Nanobody substitutions against a gammaproteobacterial AMP-binding protein

The starting design was a 126-residue nanobody modelled against an AMP-binding protein from Gammaproteobacteria, possibly a single domain of it. All structures and outcomes here were predicted by computation, and none was measured.

Target sequence: MKRFPPGFPLTDAIRSAGSISVYEQFREQAGCRGDKIALEWTGGSRSYRDLLHRIDRLAGVLRARGIGYGDRIALLSENRFESIELILAAARIGAIVACQNWRLTTAEQQHCVDQVAPALLVHSPAQQTATDALGRASIPRLVFGQA

Starting nanobody: QVQLVESGGGLVQPGGSLRLSCAASGSIFNLIKMGWYRQAPGKQRELVAHIFLNGKTEYADSVKGRFTISRDNAKNTVYLQMNSLKPEDTAVYYCNEKRLSDFNLLSYTLSTEDSWGQGTQVTVSS

Modelled complex:
Amino acid sequence: MKRFPPGFPLTDAIRSAGSISVYEQFREQAGCRGDKIALEWTGGSRSYRDLLHRIDRLAGVLRARGIGYGDRIALLSENRFESIELILAAARIGAIVACQNWRLTTAEQQHCVDQVAPALLVHSPAQQTATDALGRASIPRLVFGQA
Amino acid sequence: QVQLVESGGGLVQPGGSLRLSCAASGSIFNLIKMGWYRQAPGKQRELVAHIFLNGKTEYADSVKGRFTISRDNAKNTVYLQMNSLKPEDTAVYYCNEKRLSDFNLLSYTLSTEDSWGQGTQVTVSS
């Protein structure tokens, strides 16, 4: 997997694999192509080796927070490189990322998050206000980092 | 500094029940999990049960089906309901909490810190 092709349906890939097999396929590519570019975005890139290390670290973070097999993670974010890292880290531990539509109204978002019943809510800094408006203060949160 | 205050220990007959409580003085900010450990004379401290902020629980095999951990977020208090008590459950029970002390979102690294209560004695004897 050199990089995701344009228009790659990441949501469909999650649904079709939904499991550790997506992570194992990536890990296999990282073993063969460690120094090649695996992920590229405005302002940066990650080699297969670097991306694998970050995925494995994030999987550790998720486990430390009590996330495991079958747990759902609600993701409220625009497209970012961290979203890919989260999806692969979740795949490693058998957790499921449910991407939320950040363009929805608060009531619509609340309904969708409630349907997911997430063990963890992850959002980008841009979605802070929308996330704060949700009535789920007891659900742990992680905010994607800024450099 | 977070303070953990245990209560509810005591002397009980085999087959009896006790409910331990642990009130924490800190907020739930950065809280990962709370739980109970126990230490019998001459033994090492062992996990009994813990509960994560998201409500997930884990139990030692020796207490599964007999003990139930729960948490009241409004009171910042964790409870351990102990049923069908056995002499083997005799120990000092310690409340514990684990918090994030540092988290680097650029590198996905964690540092954590444990806090412990003073302990409460549970004695199961005929």

Residues are numbered sequentially along each chain, without an antibody numbering scheme. The binder's CDR3 lay along a target helix: Tyr108 packed against the target's Arg54, Arg57 and Leu58 and hydrogen-bonded to its Glu85, while the backbone of binder Leu106 bonded to target Arg54. Binder Phe103 and Leu110 rested on target Val61, with Phe103 also reaching target Leu142, and binder Leu105 met target Gly145.

CDR2 covered the end of that helix and nearby loops. Binder Phe52 lay on target Arg65 and Gly66, and binder Leu53 and Asn54 on target Pro140. Asn54 and Lys56 of the binder hydrogen-bonded to the target backbone at Ala119 and Gly66, respectively, and Lys56 formed a salt bridge with target Asp71.

Each candidate was made from the best design so far, the incumbent, and compared with it.

1. Y108M weakened the modelled interaction, and the starting design remained the incumbent. No reliable pose emerged for this candidate. A flexible methionine probably could replace neither the broad ring that lay against the target helix nor its hydrogen bond to target Glu85.

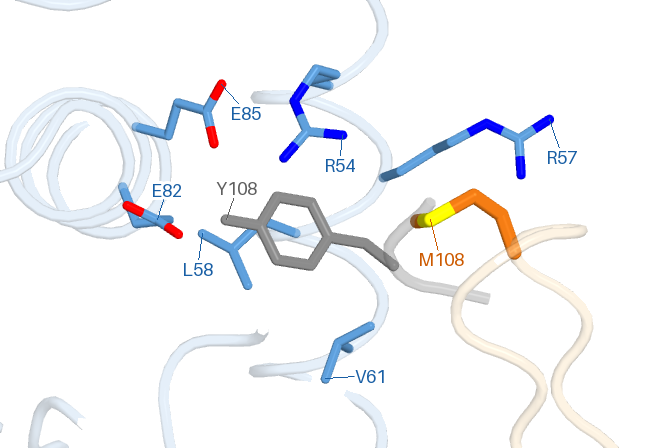
Y108M overlaid on the earlier pose near target Arg54, Arg57, Leu58 and Glu85, with the old side chain gray, the new one orange and target residues blue. In every panel, a dashed line is a polar contact in that particular model; the discussion ignores those that don't recur across predictions.

2. With L100I, the modelled interaction became much stronger, and the candidate became the incumbent. Both leucine and isoleucine only grazed target Arg65 from this CDR3 position, so direct contact did not explain the gain. Binder Tyr108 acquired a hydrogen bond to target Arg54, suggesting that the β-branched residue might have helped arrange the loop.

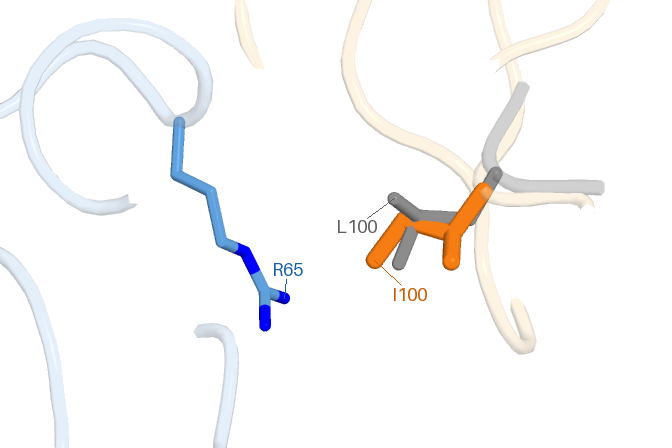
L100I beside target Arg65.

3. Pairing I32L with F52E made the modelled interaction much weaker, and both were dropped. Ile32 in CDR1 had brushed target Ala64 and Arg65, while Phe52 had covered target Arg65 and Gly66. The candidate could not be placed with confidence. Trading a flat ring for a carboxylate plausibly cost packing, even beside an arginine, but neither substitution was tested alone.

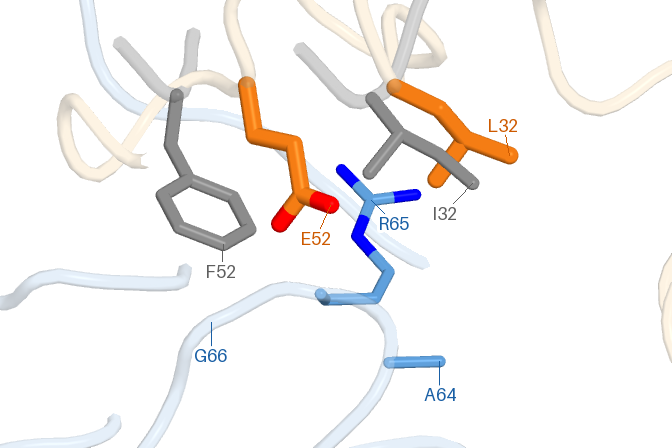
I32L and F52E with target Ala64, Arg65 and Gly66.

4. S101R and S107T together strengthened the modelled interaction, and both were carried forward. Binder position 101 had no lasting target contact as serine or arginine. Ser107 had only skimmed target Arg54 and Arg57, whereas Thr107 made a backbone hydrogen bond to Arg57. Threonine may have steadied the CDR3 backbone there, although the credit belonged to the pair.

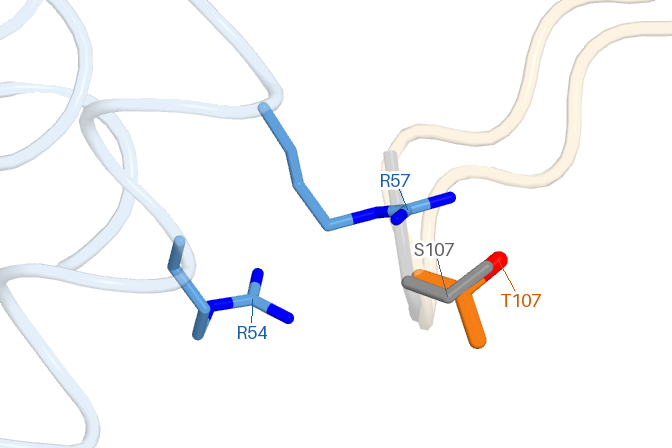
S107T beside target Arg54 and Arg57.

5. The modelled interaction was far weaker with F52M and L53F, so the incumbent stayed. These CDR2 neighbours had covered target Arg65, Gly66 and Pro140, and their replacements gave no dependable pose. Removing a ring from one position and adding one at the next may have spoiled the fit despite preserving hydrophobicity.

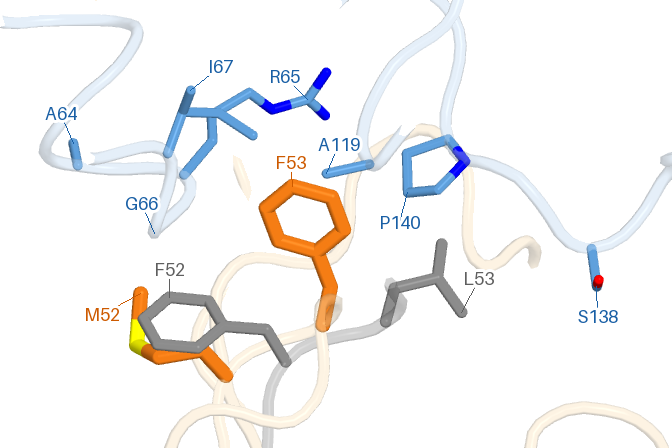
F52M and L53F near target Arg65, Gly66 and Pro140.

6. Combining I32F and I100T also weakened the modelled interaction greatly, and neither was kept. In the incumbent, Ile100 now packed against target Arg65, which Ile32 touched lightly. With no trustworthy pose, the cause remained uncertain: phenylalanine might have crowded the helix end, or threonine might have offered too little nonpolar surface.

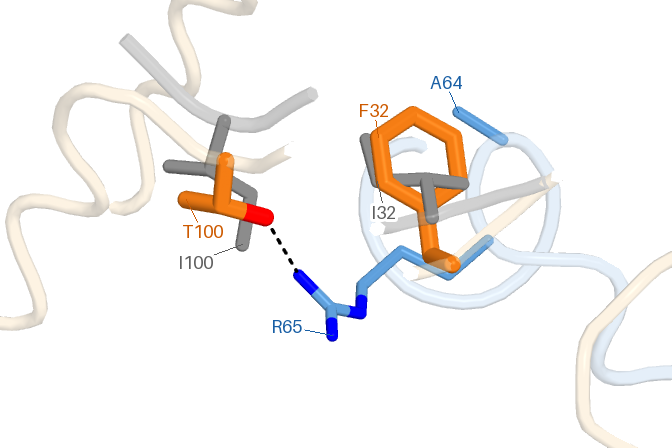
I32F and I100T beside target Ala64 and Arg65.

7. A candidate carrying I32D and L105D had a much weaker modelled interaction and was set aside. Asp32 gained a salt bridge to target Arg65. Asp105 hydrogen-bonded to target Arg54 through its own backbone and to the backbone of target Gly145, but it lost leucine's packing on target Phe144 and sat near the like-charged target Glu82. Binder Lys56 also stopped packing on target Asp71. Repulsion and the cost of stripping water from carboxylates may have outweighed the new bonds.

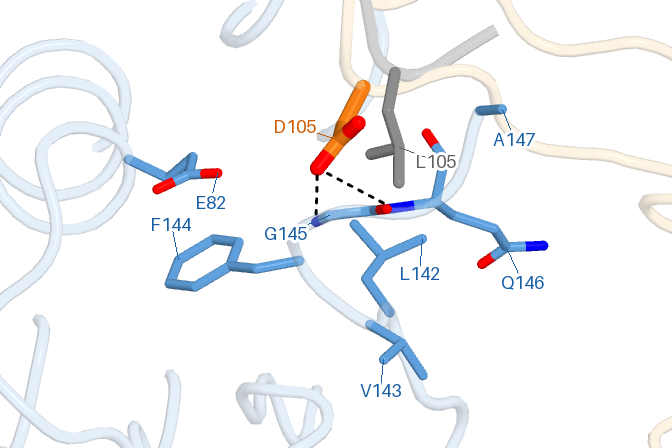
L105D among target Glu82, Phe144 and Gly145.

8. L106M with Y108V left the modelled interaction far weaker, and the incumbent held. No convincing pose was found. Leu106 had bonded to target Arg54 through its backbone, which methionine could in principle also do. The likelier problem was valine, too short to span the target helix and reach Glu85, though the two effects were not separated.

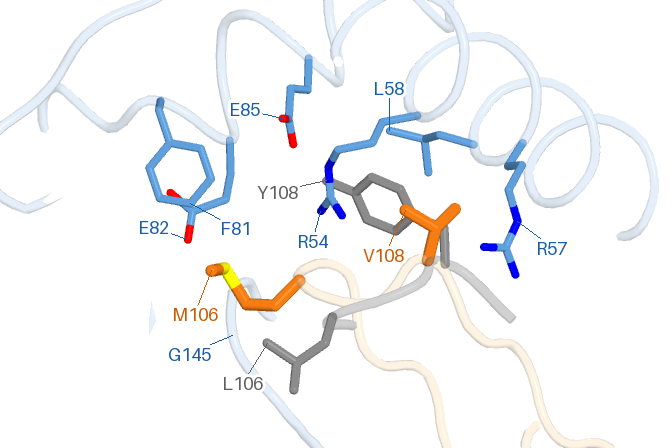
L106M and Y108V near target Arg54, Arg57, Leu58 and Glu85.

9. Introducing N54Q and L110W sharply weakened the modelled interaction, and both were discarded. Binder Asn54 had fitted against target Ala119 and Pro140, and Leu110 against target Val61. Both replacements were larger and might have overfilled those spaces, but the pose was too uncertain to tell.

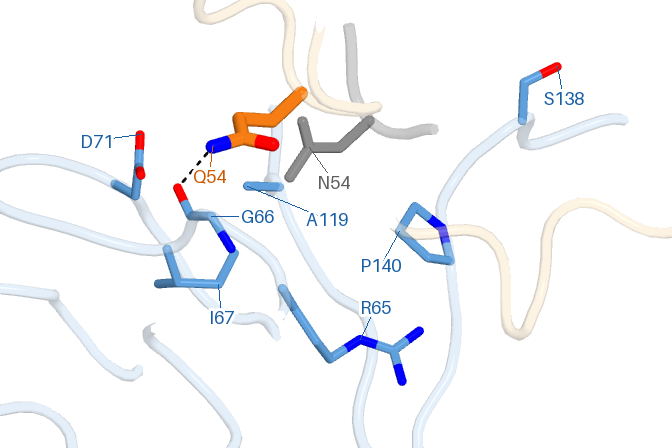
N54Q near target Ala119 and Pro140.

10. On its own, Y108K made the modelled interaction much weaker and was not retained. Lysine could in principle pair with target Glu85, yet no credible pose resulted. It removed the aromatic surface and would have brought positive charge close to target Arg54 and Arg57, either of which could have hurt.

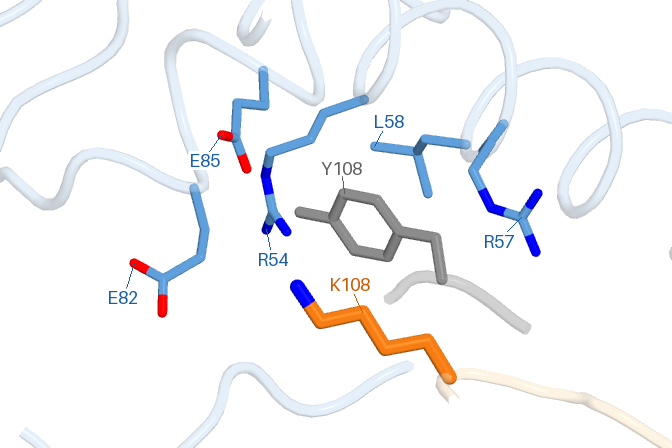
Y108K overlaid on the earlier pose near target Arg54, Arg57 and Glu85.

11. N54L plus Y108Q gave a far weaker modelled interaction, leaving the incumbent in place. The binder's position could not be established. Leucine removed the polar amide beside target Ala119 and Pro140. Glutamine could still donate a hydrogen bond but lacked the ring that had covered target Leu58 and the arginines, consistent with the other non-aromatic replacements at binder position 108.

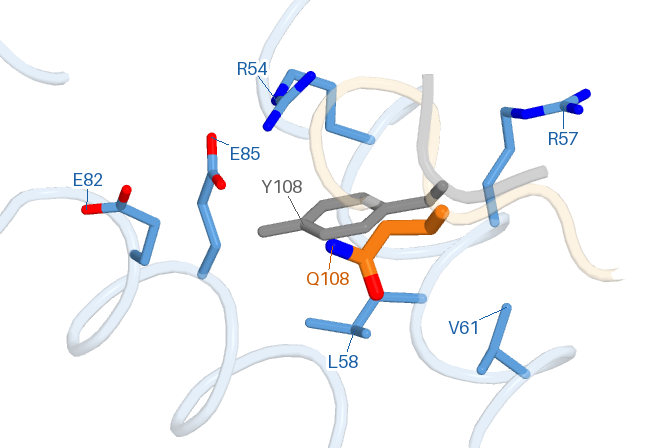
Y108Q overlaid on the earlier pose near target Arg54, Arg57, Leu58 and Glu85.

12. With L53F and Y108W, the modelled interaction weakened greatly, and the pair was rejected. Phe53 extended from target Pro140 onto Ser138 and Ile139. Trp108 retained tyrosine's packing on the target helix and the hydrogen bond to target Glu85, while its packing shifted from Glu85 to Glu82. These apparently reasonable contacts did not account for the loss.

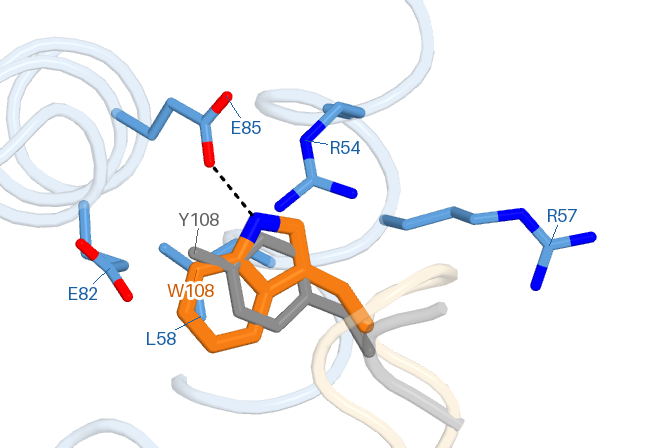
Y108W among target Arg54, Arg57, Leu58, Glu82 and Glu85.

13. Substituting N54P and I100W produced a much weaker modelled interaction, and the incumbent was unchanged. There was no reliable pose to inspect. Proline could have distorted the CDR2 turn facing target Ala119 and Pro140, while tryptophan could have been too bulky where isoleucine had met target Arg65.

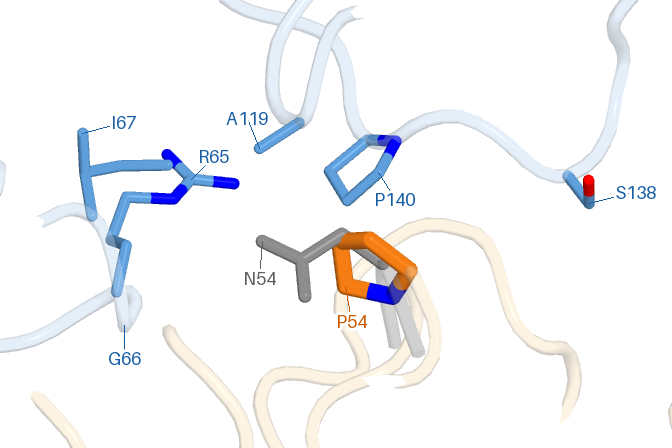
N54P near target Ala119 and Pro140.

14. The modelled interaction became far weaker with I32S and Y108W, and the candidate was dropped. Trp108 kept the helix contacts and the bond to target Glu85, and reached target Glu82 and Phe144. Ser32 and binder Asn54 gained hydrogen bonds to the target backbone at Ala64 and Arg65, respectively. However, packing was lost between binder Phe52 and target Arg65, binder Asn54 and target Ala119, and binder Lys56 and target Asp71. This suggested that CDR2 had become less well seated.

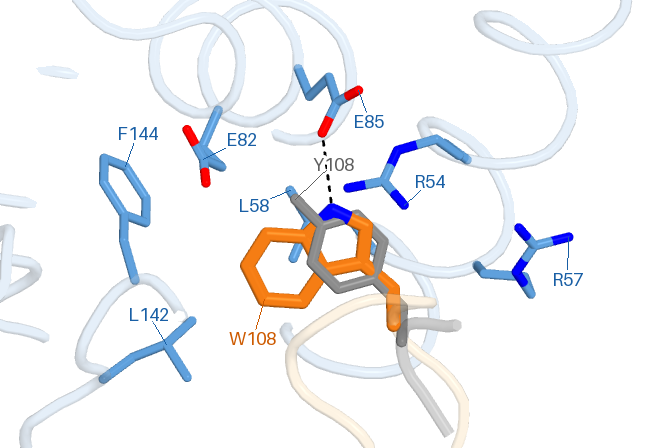
Y108W with target Arg54, Arg57, Leu58, Glu85 and Phe144.

15. T109P alone weakened the modelled interaction by a wide margin and was not carried forward. In the incumbent, Thr109 had hydrogen-bonded to target Arg57. Proline has neither a hydroxyl nor a backbone NH and restricts the chain, so it may have broken that bond and displaced the neighbouring binder Tyr108. The candidate's placement remained unresolved.

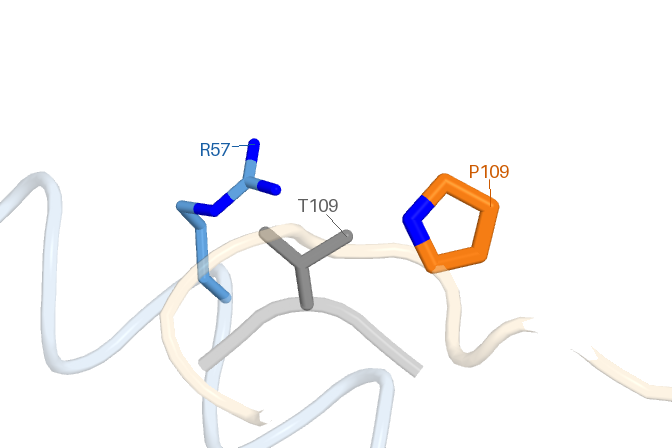
T109P overlaid on the earlier pose beside target Arg57.

16. F29S combined with Y108W made the modelled interaction stronger, and this candidate became the incumbent. Position 29 in CDR1 had no persistent target contact before or after. Trp108 kept the helix packing and the bond to target Glu85 while extending to target Glu82, Leu142 and Phe144, and binder Ile32 now packed on target Arg65. The larger ring plausibly filled the site better. However, Y108W was never tested alone and had accompanied large losses in candidates 12 and 14, so its partner substitutions evidently mattered.

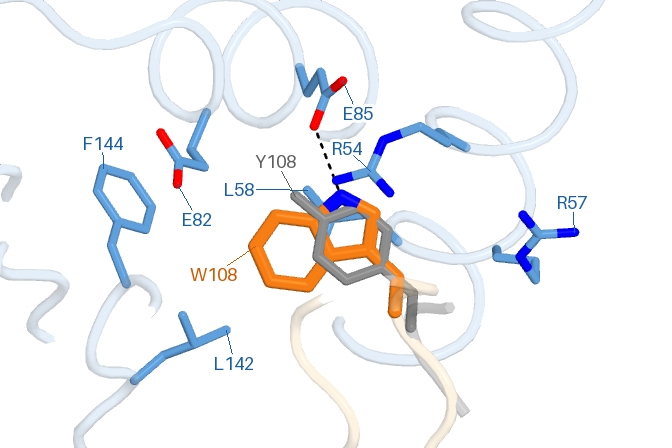
Y108W among target Arg54, Arg57, Leu58, Glu82, Glu85, Leu142 and Phe144.

17. L105I left the modelled interaction about the same, and the incumbent kept its leucine. Both side chains packed on target Gly145, suggesting that this CDR3 position tolerated a change in branching when size and nonpolar character were preserved.

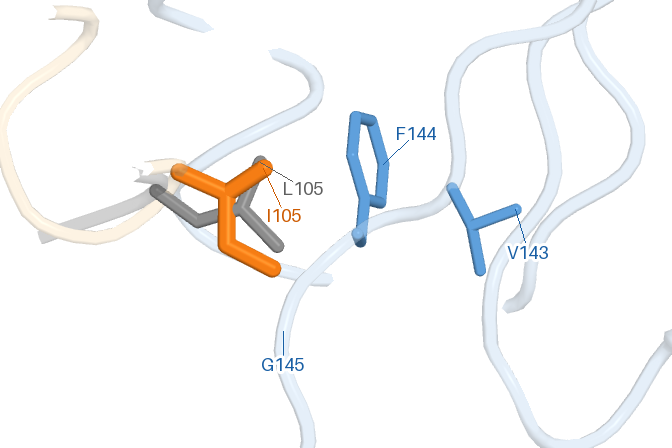
L105I beside target Val143, Phe144 and Gly145.

The best design overall was candidate 16, carrying F29S, L100I, S101R, S107T and Y108W. Its modelled interaction was much stronger than that of the starting design, although confidence in the predicted interface was only moderate.

Final nanobody: QVQLVESGGGLVQPGGSLRLSCAASGSISNLIKMGWYRQAPGKQRELVAHIFLNGKTEYADSVKGRFTISRDNAKNTVYLQMNSLKPEDTAVYYCNEKRIRDFNLLTWTLSTEDSWGQGTQVTVSS

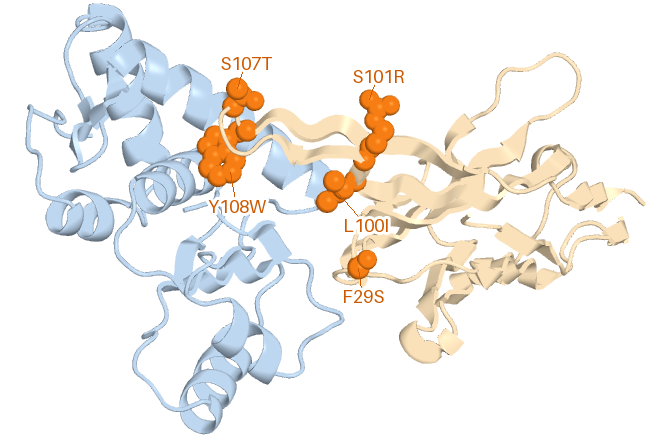
The final complex, with the target pale blue, the binder pale orange and side chains that differ from the start as orange spheres.

Against this target, the predictions favored a large aromatic at binder position 108, tyrosine or tryptophan, able to lie across target Arg54, Arg57 and Leu58 and donate a hydrogen bond to Glu85. Around it, the best model had backbone bonds from binder Leu106 and Thr107 to those arginines, binder Phe103 and Leu110 over target Val61, and a nonpolar residue at binder position 105, where isoleucine served about as well as leucine.

At the helix end, the predictions favored isoleucine at binder position 100, with Ile32 and Phe52 alongside it against target Arg65. They also favored retaining binder Leu53 on target Pro140, the compact Asn54 by target Ala119, and Lys56 opposite target Asp71. Apart from L100I, the evidence here came from paired substitutions or, for Lys56, from contacts alone.

The predictions disfavored non-aromatic residues at binder position 108 and proline at 109. Less certainly, they argued against a negative charge near target Glu82, extra bulk at binder positions 53, 54, 100 and 110, and exchanging nonpolar packing for new polar bonds.